# Helix, strand and loop contacts with a TfoX/Sxy family protein

This site poses two chemical problems at once. An exposed strand offers backbone groups that need hydrogen-bond partners, while beside it lies a patch of aromatic and aliphatic side chains, ringed by charges of both signs. The target is a TfoX/Sxy family protein from Actinomycetes, possibly a single domain of it, and the binder is a 71-residue miniprotein. All structures and binding outcomes here are computed, not measured.

Target sequence: MFGGRSFLVNEKMVASARQAGNLLVRVDAARHKELVRRPGAGAAQMGAGCTMGAGWIEVARGAIDDDESLSAWVAVAMEFNRAATGHRP

Starting binder: QAAYRIRSERSDASFLLLRVLALLLLEIAEEPPGRSPLAGLRVFDDGVRLSLEDRDGTYRVGDDTFRVVPQ

In silico complex, binder last:
């Protein structure tokens, strides 16, 4: 059970707005180590302390209060989604 | 990269939902012509699909309505 709202683009999950106000994003696993270093980012949890694995990043609500930061995270998630679903511009 | 502003009367946990939704709509609008930005986008609340409609530039998602306004 994921207490939140999930967004799918072209049949693939791109992001979730979690209940606590944190943002879950799905990104290229090859970029995981780089992206988890961004402010407020960390490996996504499945509750009970289990991680969701490479490519799943949770961003703290305090790090996405501004639209610029939120927009940057959504853009990164969509970049992966487009590549993975073959919808590159 | 796209600047946006959401106009909604609600300011609860749904606000992050609306912010993300608006950003996704803007991103999808850059895709090839011939389909609605809404065609490839689905929103779920705890496993239940929410309705998503566009009426004259006003979006409805579940019980919420909003507009995406360029800055």
């Amino acid at each position: 059970m994921f207490g939140g709202r999930s967004f799918l683009v072209n049949e693939k999950m791109v992001a979730s707005a979690r209940q606590a106000g944190n943002l879950l994003v799905r990104v290229d696993a090859a970029r995981h180590k780089e992206l988890v270093r961004r402010p407020g980012a960390g490996a996504a949890q499945m509750g009970a302390g289990c991680t969701m694995g490479a490519g799943w990043i949770e961003v703290a609500r305090g790090a996405i209060d501004d639209d610029e930061s939120l927009s940057a995270w959504v853009a990164v998630a969509m970049e992966f989604n487009r590549a993975a679903t073959g919808h590159r511009p | 990269q796209a600047a946006y502003r959401i106009r909604s009367e609600r300011s609860d946990a749904s606000f992050l939902l609306l912010r993300v939704l608006a950003l996704l709509l803007l991103e999808i609008a850059e895709e090839p012509p011939g389909r609605s930005p809404l065609a490839g986008l689905r929103v779920f609340d705890d496993g239940v699909r929410l309705s998503l409609e566009d009426r004259d530039g006003t979006y409805r998602v579940g019980d919420d309505t909003f507009r995406v306004v360029p800055q």

The binder lays its helix across the patch and pairs its first strand with the target's. Each candidate is built from, and compared with, the best design so far: the incumbent. Target residues are labelled as such; all others are the binder's.

## The paired strand and the helix beside it

The first candidate carries R42Y and F44D. R42 and F44 form backbone hydrogen bonds with target L8 and S6 respectively, and F44 also packs against target L8. The variant is predicted to bind far worse. No reliable pose emerges. Aspartate is a poor strand former and cannot replace a phenyl ring, though R42Y may share the blame.

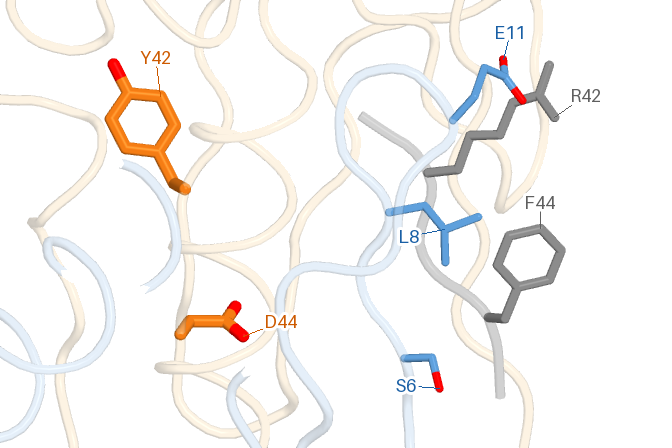
F44D and R42Y, laid onto the earlier pose near target S6, L8 and E11, with old side chains gray, new ones orange and target residues blue. Each close-up shows one of several predicted models, with close polar atoms joined by dashes; a bond that most other predictions lack is treated as absent in the text.

Next come L21E, E31M and R42W. L21 rests on target F7, E31 grazes target M78 and R82, and R42 pairs with the target strand. This variant is computed to be much the weaker binder. Its placement is uncertain, but a carboxylate against target F7 is one plausible cost.

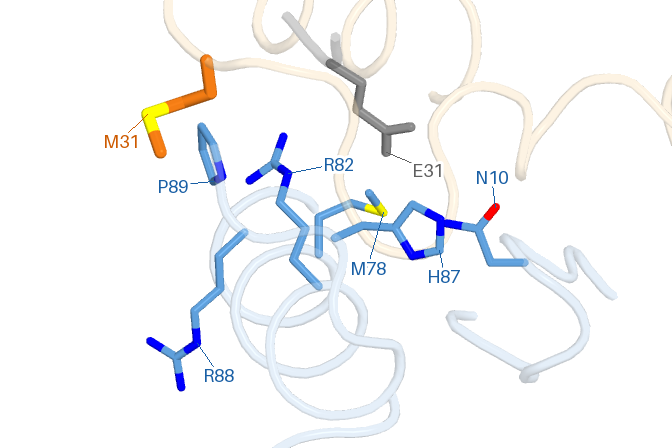
E31M, laid onto the earlier pose near target M78, R82 and H87.

L17A, L23R and L24I replace helix leucines. L17 contacts target R5 and F7; L23 lies on target L70, S71 and V74; L24 reaches target F7, V14, V74 and M78. The predicted result is a gain, and this becomes the incumbent. R23 keeps the leucine's partners and adds a hydrogen bond to target S71, while A17 retains only target R5 and I24 only target F7. Arginine's greasy stem and polar tip may suit this mixed surface, but no edit is tested separately.

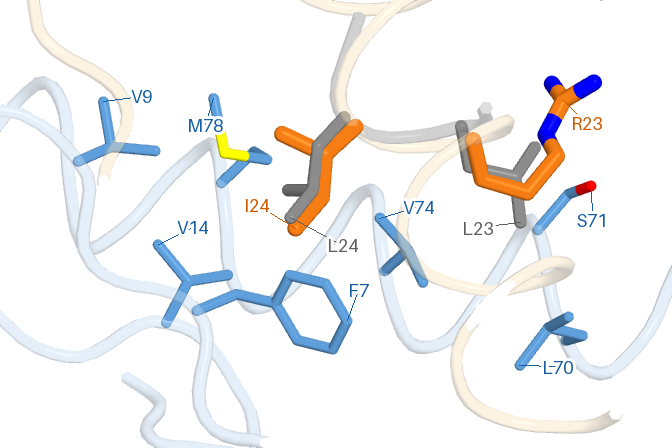
L24I and L23R among target F7, L70, S71 and V74.

L41W, R42N and L50E alter the strand and a nearby loop. L41 brushes target L8 and V9, R42 pairs with target L8, and L50 leans on target R5. For predicted binding, the set is detrimental. The pose shifts, none of the new residues holds a steady contact, and the G40 backbone bond to target N10 disappears. Disturbed strand pairing is a likely cause.

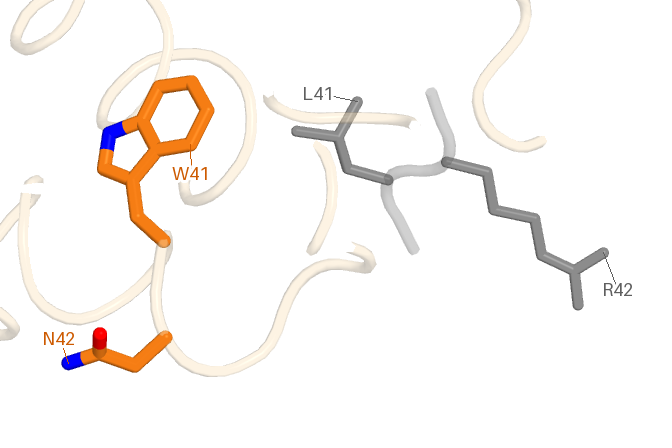
R42N and L41W, with the old binder laid onto the new pose and no target residue near enough to draw.

## The helix and its flanking loops

The next candidate combines A17P, R23E and G40R. A17 touches target R5, R23 bonds to target S71, and G40 pairs with target N10. Binding is modelled as far worse, with no dependable pose. Proline may break the helix, and glutamate could be repelled by target D67.

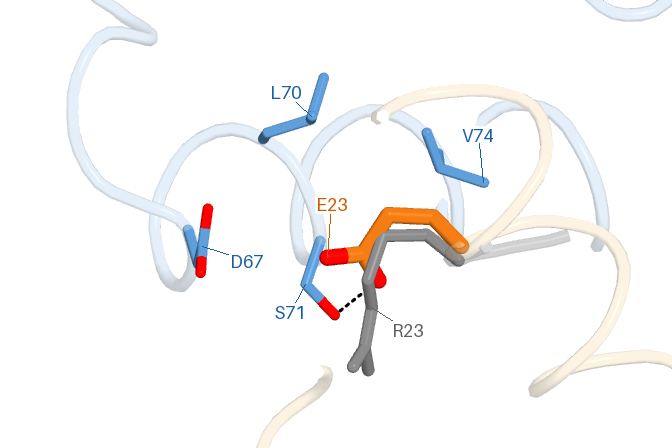
R23E beside target D67, L70, S71 and V74.

A13P, R19Y and E31F follow. A13 has no steady partner, and E31 forms a salt bridge with target R82. R19 bonds to the backbone of target I64, D65 and D66 and pairs its charge with target D67. The variant is a much weaker binder in the prediction. In a shifted pose, P13 meets target Q19, A20 and G21, and F31 loses contact. Y19 reaches target D67 and L70 but gives up the backbone bonds, suggesting that a single hydroxyl cannot stand in for arginine's several donors.

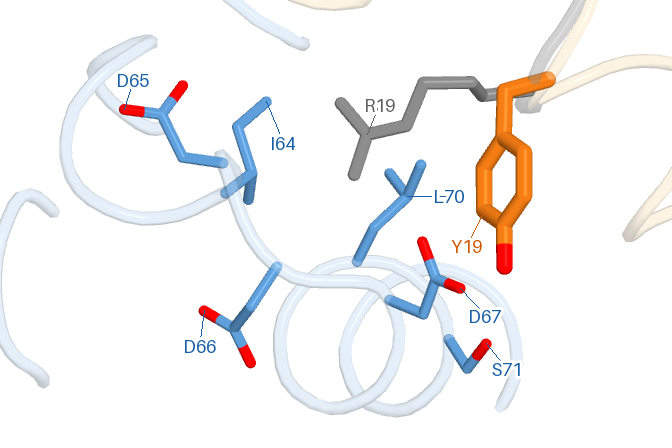
R19Y beside target I64, D65, D66 and D67.

S14R and P32R introduce arginines where S14 has no steady contact and P32 rests on target P89. The computed outcome is a gain, giving a new incumbent. The contacts do not explain it: R32 finds no steady partner, and R14 sits close to the like charge of target R5.

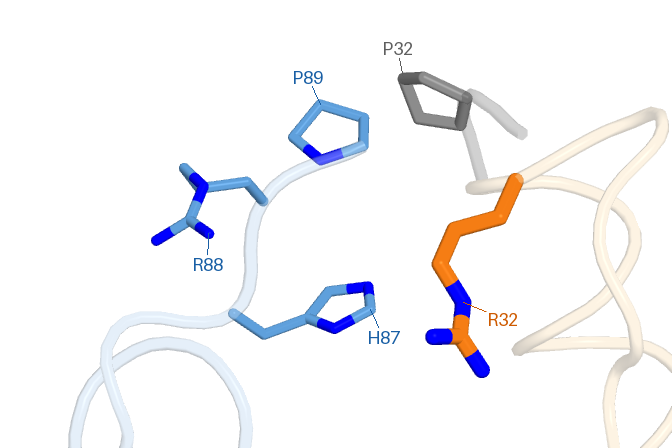
P32R near target H87, R88 and P89.

G40R and S51P are both loop edits. G40 pairs with target N10, while S51 makes no steady contact. For predicted binding they are about neutral, so the incumbent stays. R40 keeps the backbone bond, packs against target N10 and H87, and hydrogen-bonds to the histidine; P51 remains unengaged. Added contacts evidently need not improve a design.

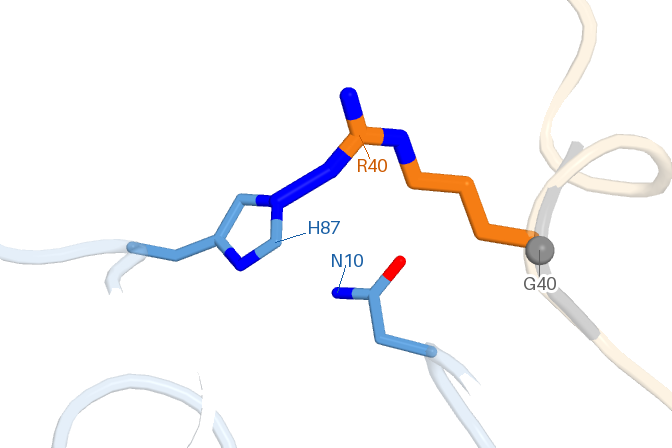
G40R beside target N10 and H87.

## The edges of the hydrophobic patch

D12A, I28L and L41V change residues with only glancing contacts: D12 with target R61, I28 with target V9 and M78, and L41 with target L8 and V9. The variant is expected to bind worse. L28 packs on target M78, but the pose moves and both E27 and E31 lose their hold on target R82, which may outweigh that packing.

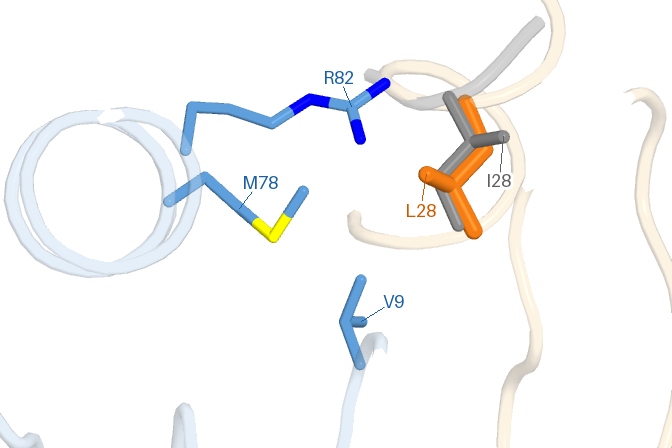
I28L near target V9, M78 and R82.

In the candidate with I28F, E31D and D46M, position 28 changes again, along with E31, which lies against target R82, and D46, whose backbone bonds to target G4. It is predicted to be the weaker binder. Yet F28 packs on target V9 and M78, D31 forms a salt bridge with target R82, and M46 keeps its backbone bond while touching target G3. These contacts leave the loss unexplained.

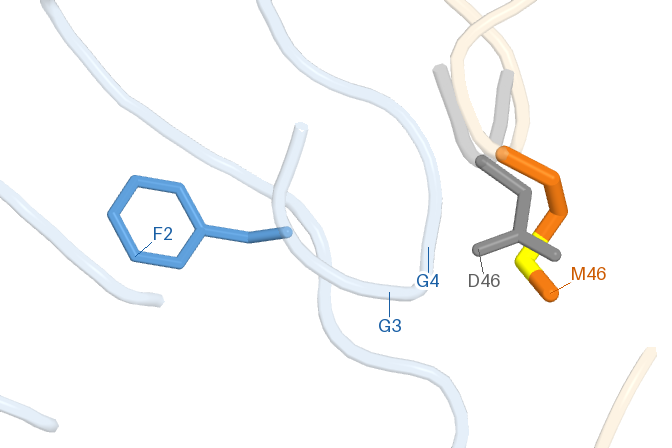
D46M beside target F2, G3 and G4.

L25I, I28L and G40R come next. L25 has no steady target contact, I28 skims target V9 and M78, and G40 pairs with target N10. The prediction is a gain, and all three edits are carried forward. L28 packs on both target V9 and M78. R40 keeps the backbone pairing, adds a hydrogen bond to target N10 and rests on target H87, while I25 stays off the interface. Together they may secure this end of the site, although neither I28L nor G40R produced a predicted gain with its earlier companions.

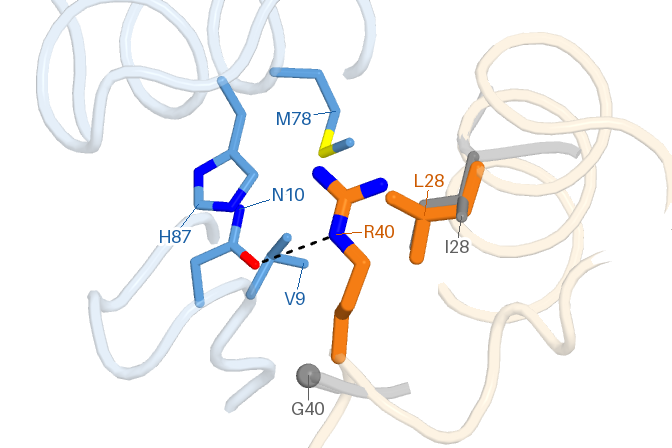
G40R and I28L with target V9, N10, M78 and H87.

## The early helix and the sheet

A13S, L41V and D54V affect A13, which now packs on target Q19; L41, at the fringe of target L8 and V9; and D54, a second-strand residue with no steady target contact. For modelled binding, the combination is strongly detrimental. No trustworthy pose remains from which to read a cause.

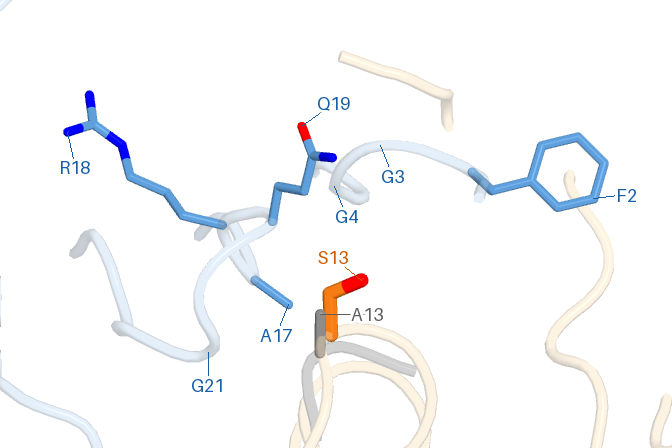
A13S near target A17, R18 and Q19.

A13Y, A17V and L50E replace residues that touch target Q19 (A13) and target R5 (A17 and L50). The variant is predicted to bind far worse. Y13 spreads over target G4, A17, R18 and Q19 and bonds to the target R5 backbone, and V17 adds target F7. However, E50 leaves target R5 and L16 loses target L23. The extra bulk may keep the helix from seating well, or the loop may need its leucine.

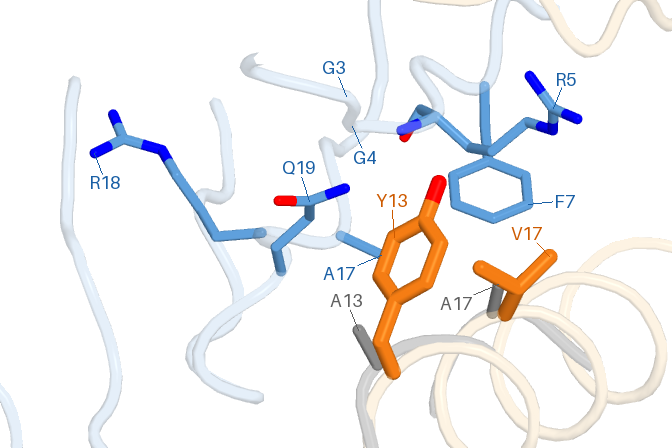
A13Y and A17V among target R5, F7, R18 and Q19.

R40E, R42M and L50Q come next. R40 engages target N10 and H87, R42 adds a salt bridge with target E11 to its backbone pairing, and L50 covers target R5. This variant is computed to be by far the weaker binder. All three positions lose steady contact. Trading two positive charges for a negative one near target E11 plausibly loosens the strand.

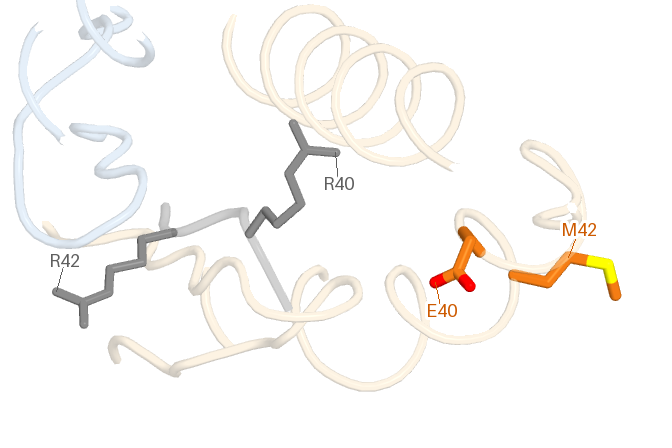
R42M and R40E, with the old binder laid onto the new pose and no target residue near enough to draw.

The next edits are R32Q, V43F and F44Q. R32 grazes target H87, V43 packs on target R5 and F7, and F44 pairs with target S6 while covering target L8. The predicted result is a large loss. Q32 has no steady partner and L50 loses target R5, but F43 and Q44 keep their predecessors' contacts. Crowding at 43 or poorer nonpolar cover at 44 is possible, though the contacts do not settle it.

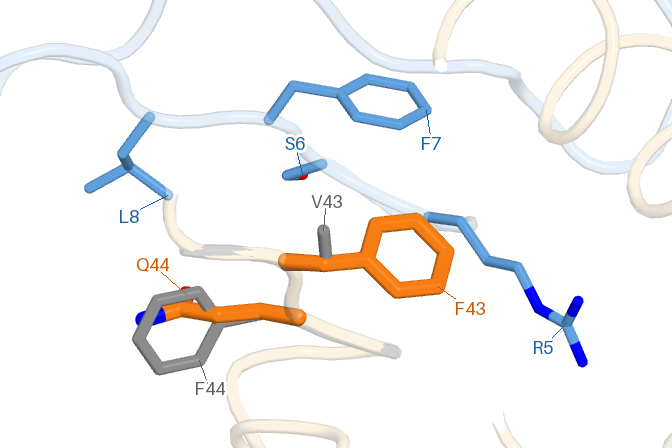
F44Q and V43F against target R5, S6, F7 and L8.

E27H, R40E and R42N all alter charge. E27 packs on target A75 and M78 and forms a salt bridge with target R82, while R40 and R42 hold target N10, H87, L8 and E11. For predicted binding, the set is severely detrimental. The pose shifts, H27 retains only target M78, and E40 and N42 disengage. Losing complementary charges on both helix and strand is a likely reason.

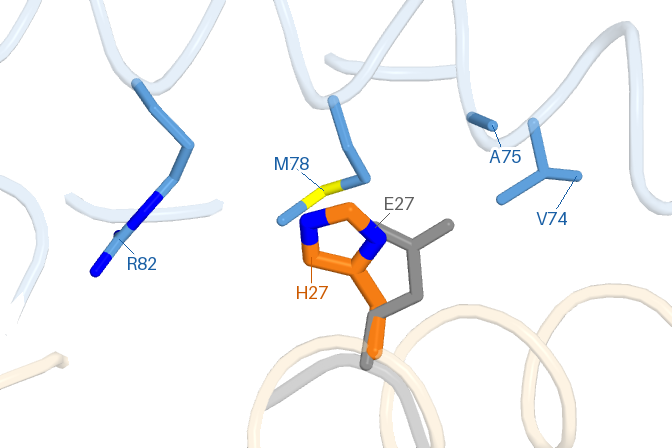
E27H near target A75, M78 and R82.

A13S and L41V return without D54V, again replacing the alanine on target Q19 and the leucine beside target L8 and V9. The variant is predicted to bind about equally, and the incumbent stands. S13 and V41 only brush those partners, and R23 loses its bond to target S71. The comparison points to D54V as the source of the earlier large loss, at least in this combination, perhaps through an effect on the binder's own fold.

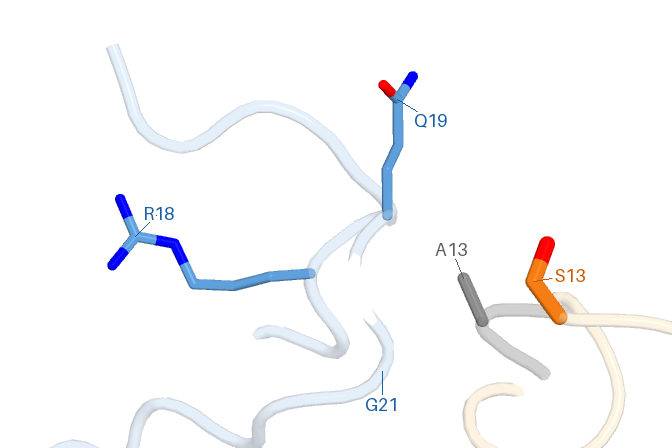
A13S beside target R18, Q19 and G21.

## The whole interface

The best design carries S14R, L17A, L23R, L24I, L25I, I28L, P32R and G40R. It has a confidently modelled interface and is predicted to bind far better than the start.

Final binder: QAAYRIRSERSDARFLALRVLARIILELAEERPGRSPLARLRVFDDGVRLSLEDRDGTYRVGDDTFRVVPQ

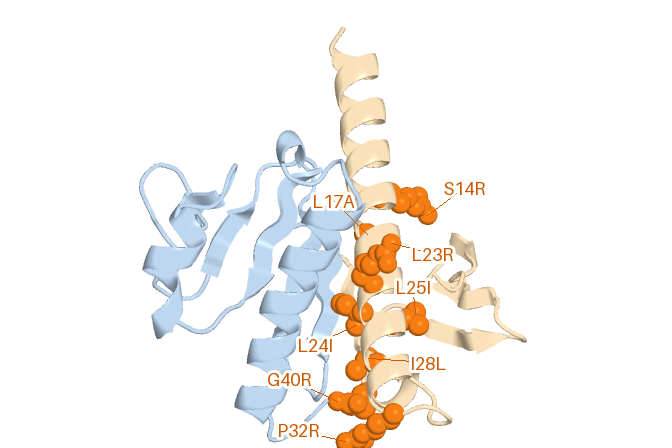
The final complex, with the target pale blue, the binder pale orange and side chains that differ from the start as orange spheres.

Because edits came in groups, most individual preferences are inferences. The predictions favor a strand whose backbone pairs with target G4, S6, L8 and N10, with arginines at 40 and 42 near target H87 and E11, valine at 43, phenylalanine at 44 and leucine in the loop at 50. On the helix, they favor aliphatic residues at 16, 20, 21, 24 and 28 over the patch around target F7, V9, L23 and M78, with small residues at 13 and 17. At the rim, they favor R19 against the loop leading to target D67, R23 by target S71, and E27 opposite target R82.

They disfavor combinations that put proline in the helix, place acids on the hydrophobic contacts, reverse the charge at 23 or 40, or replace R42. Even D54, away from the interface, appears worth keeping.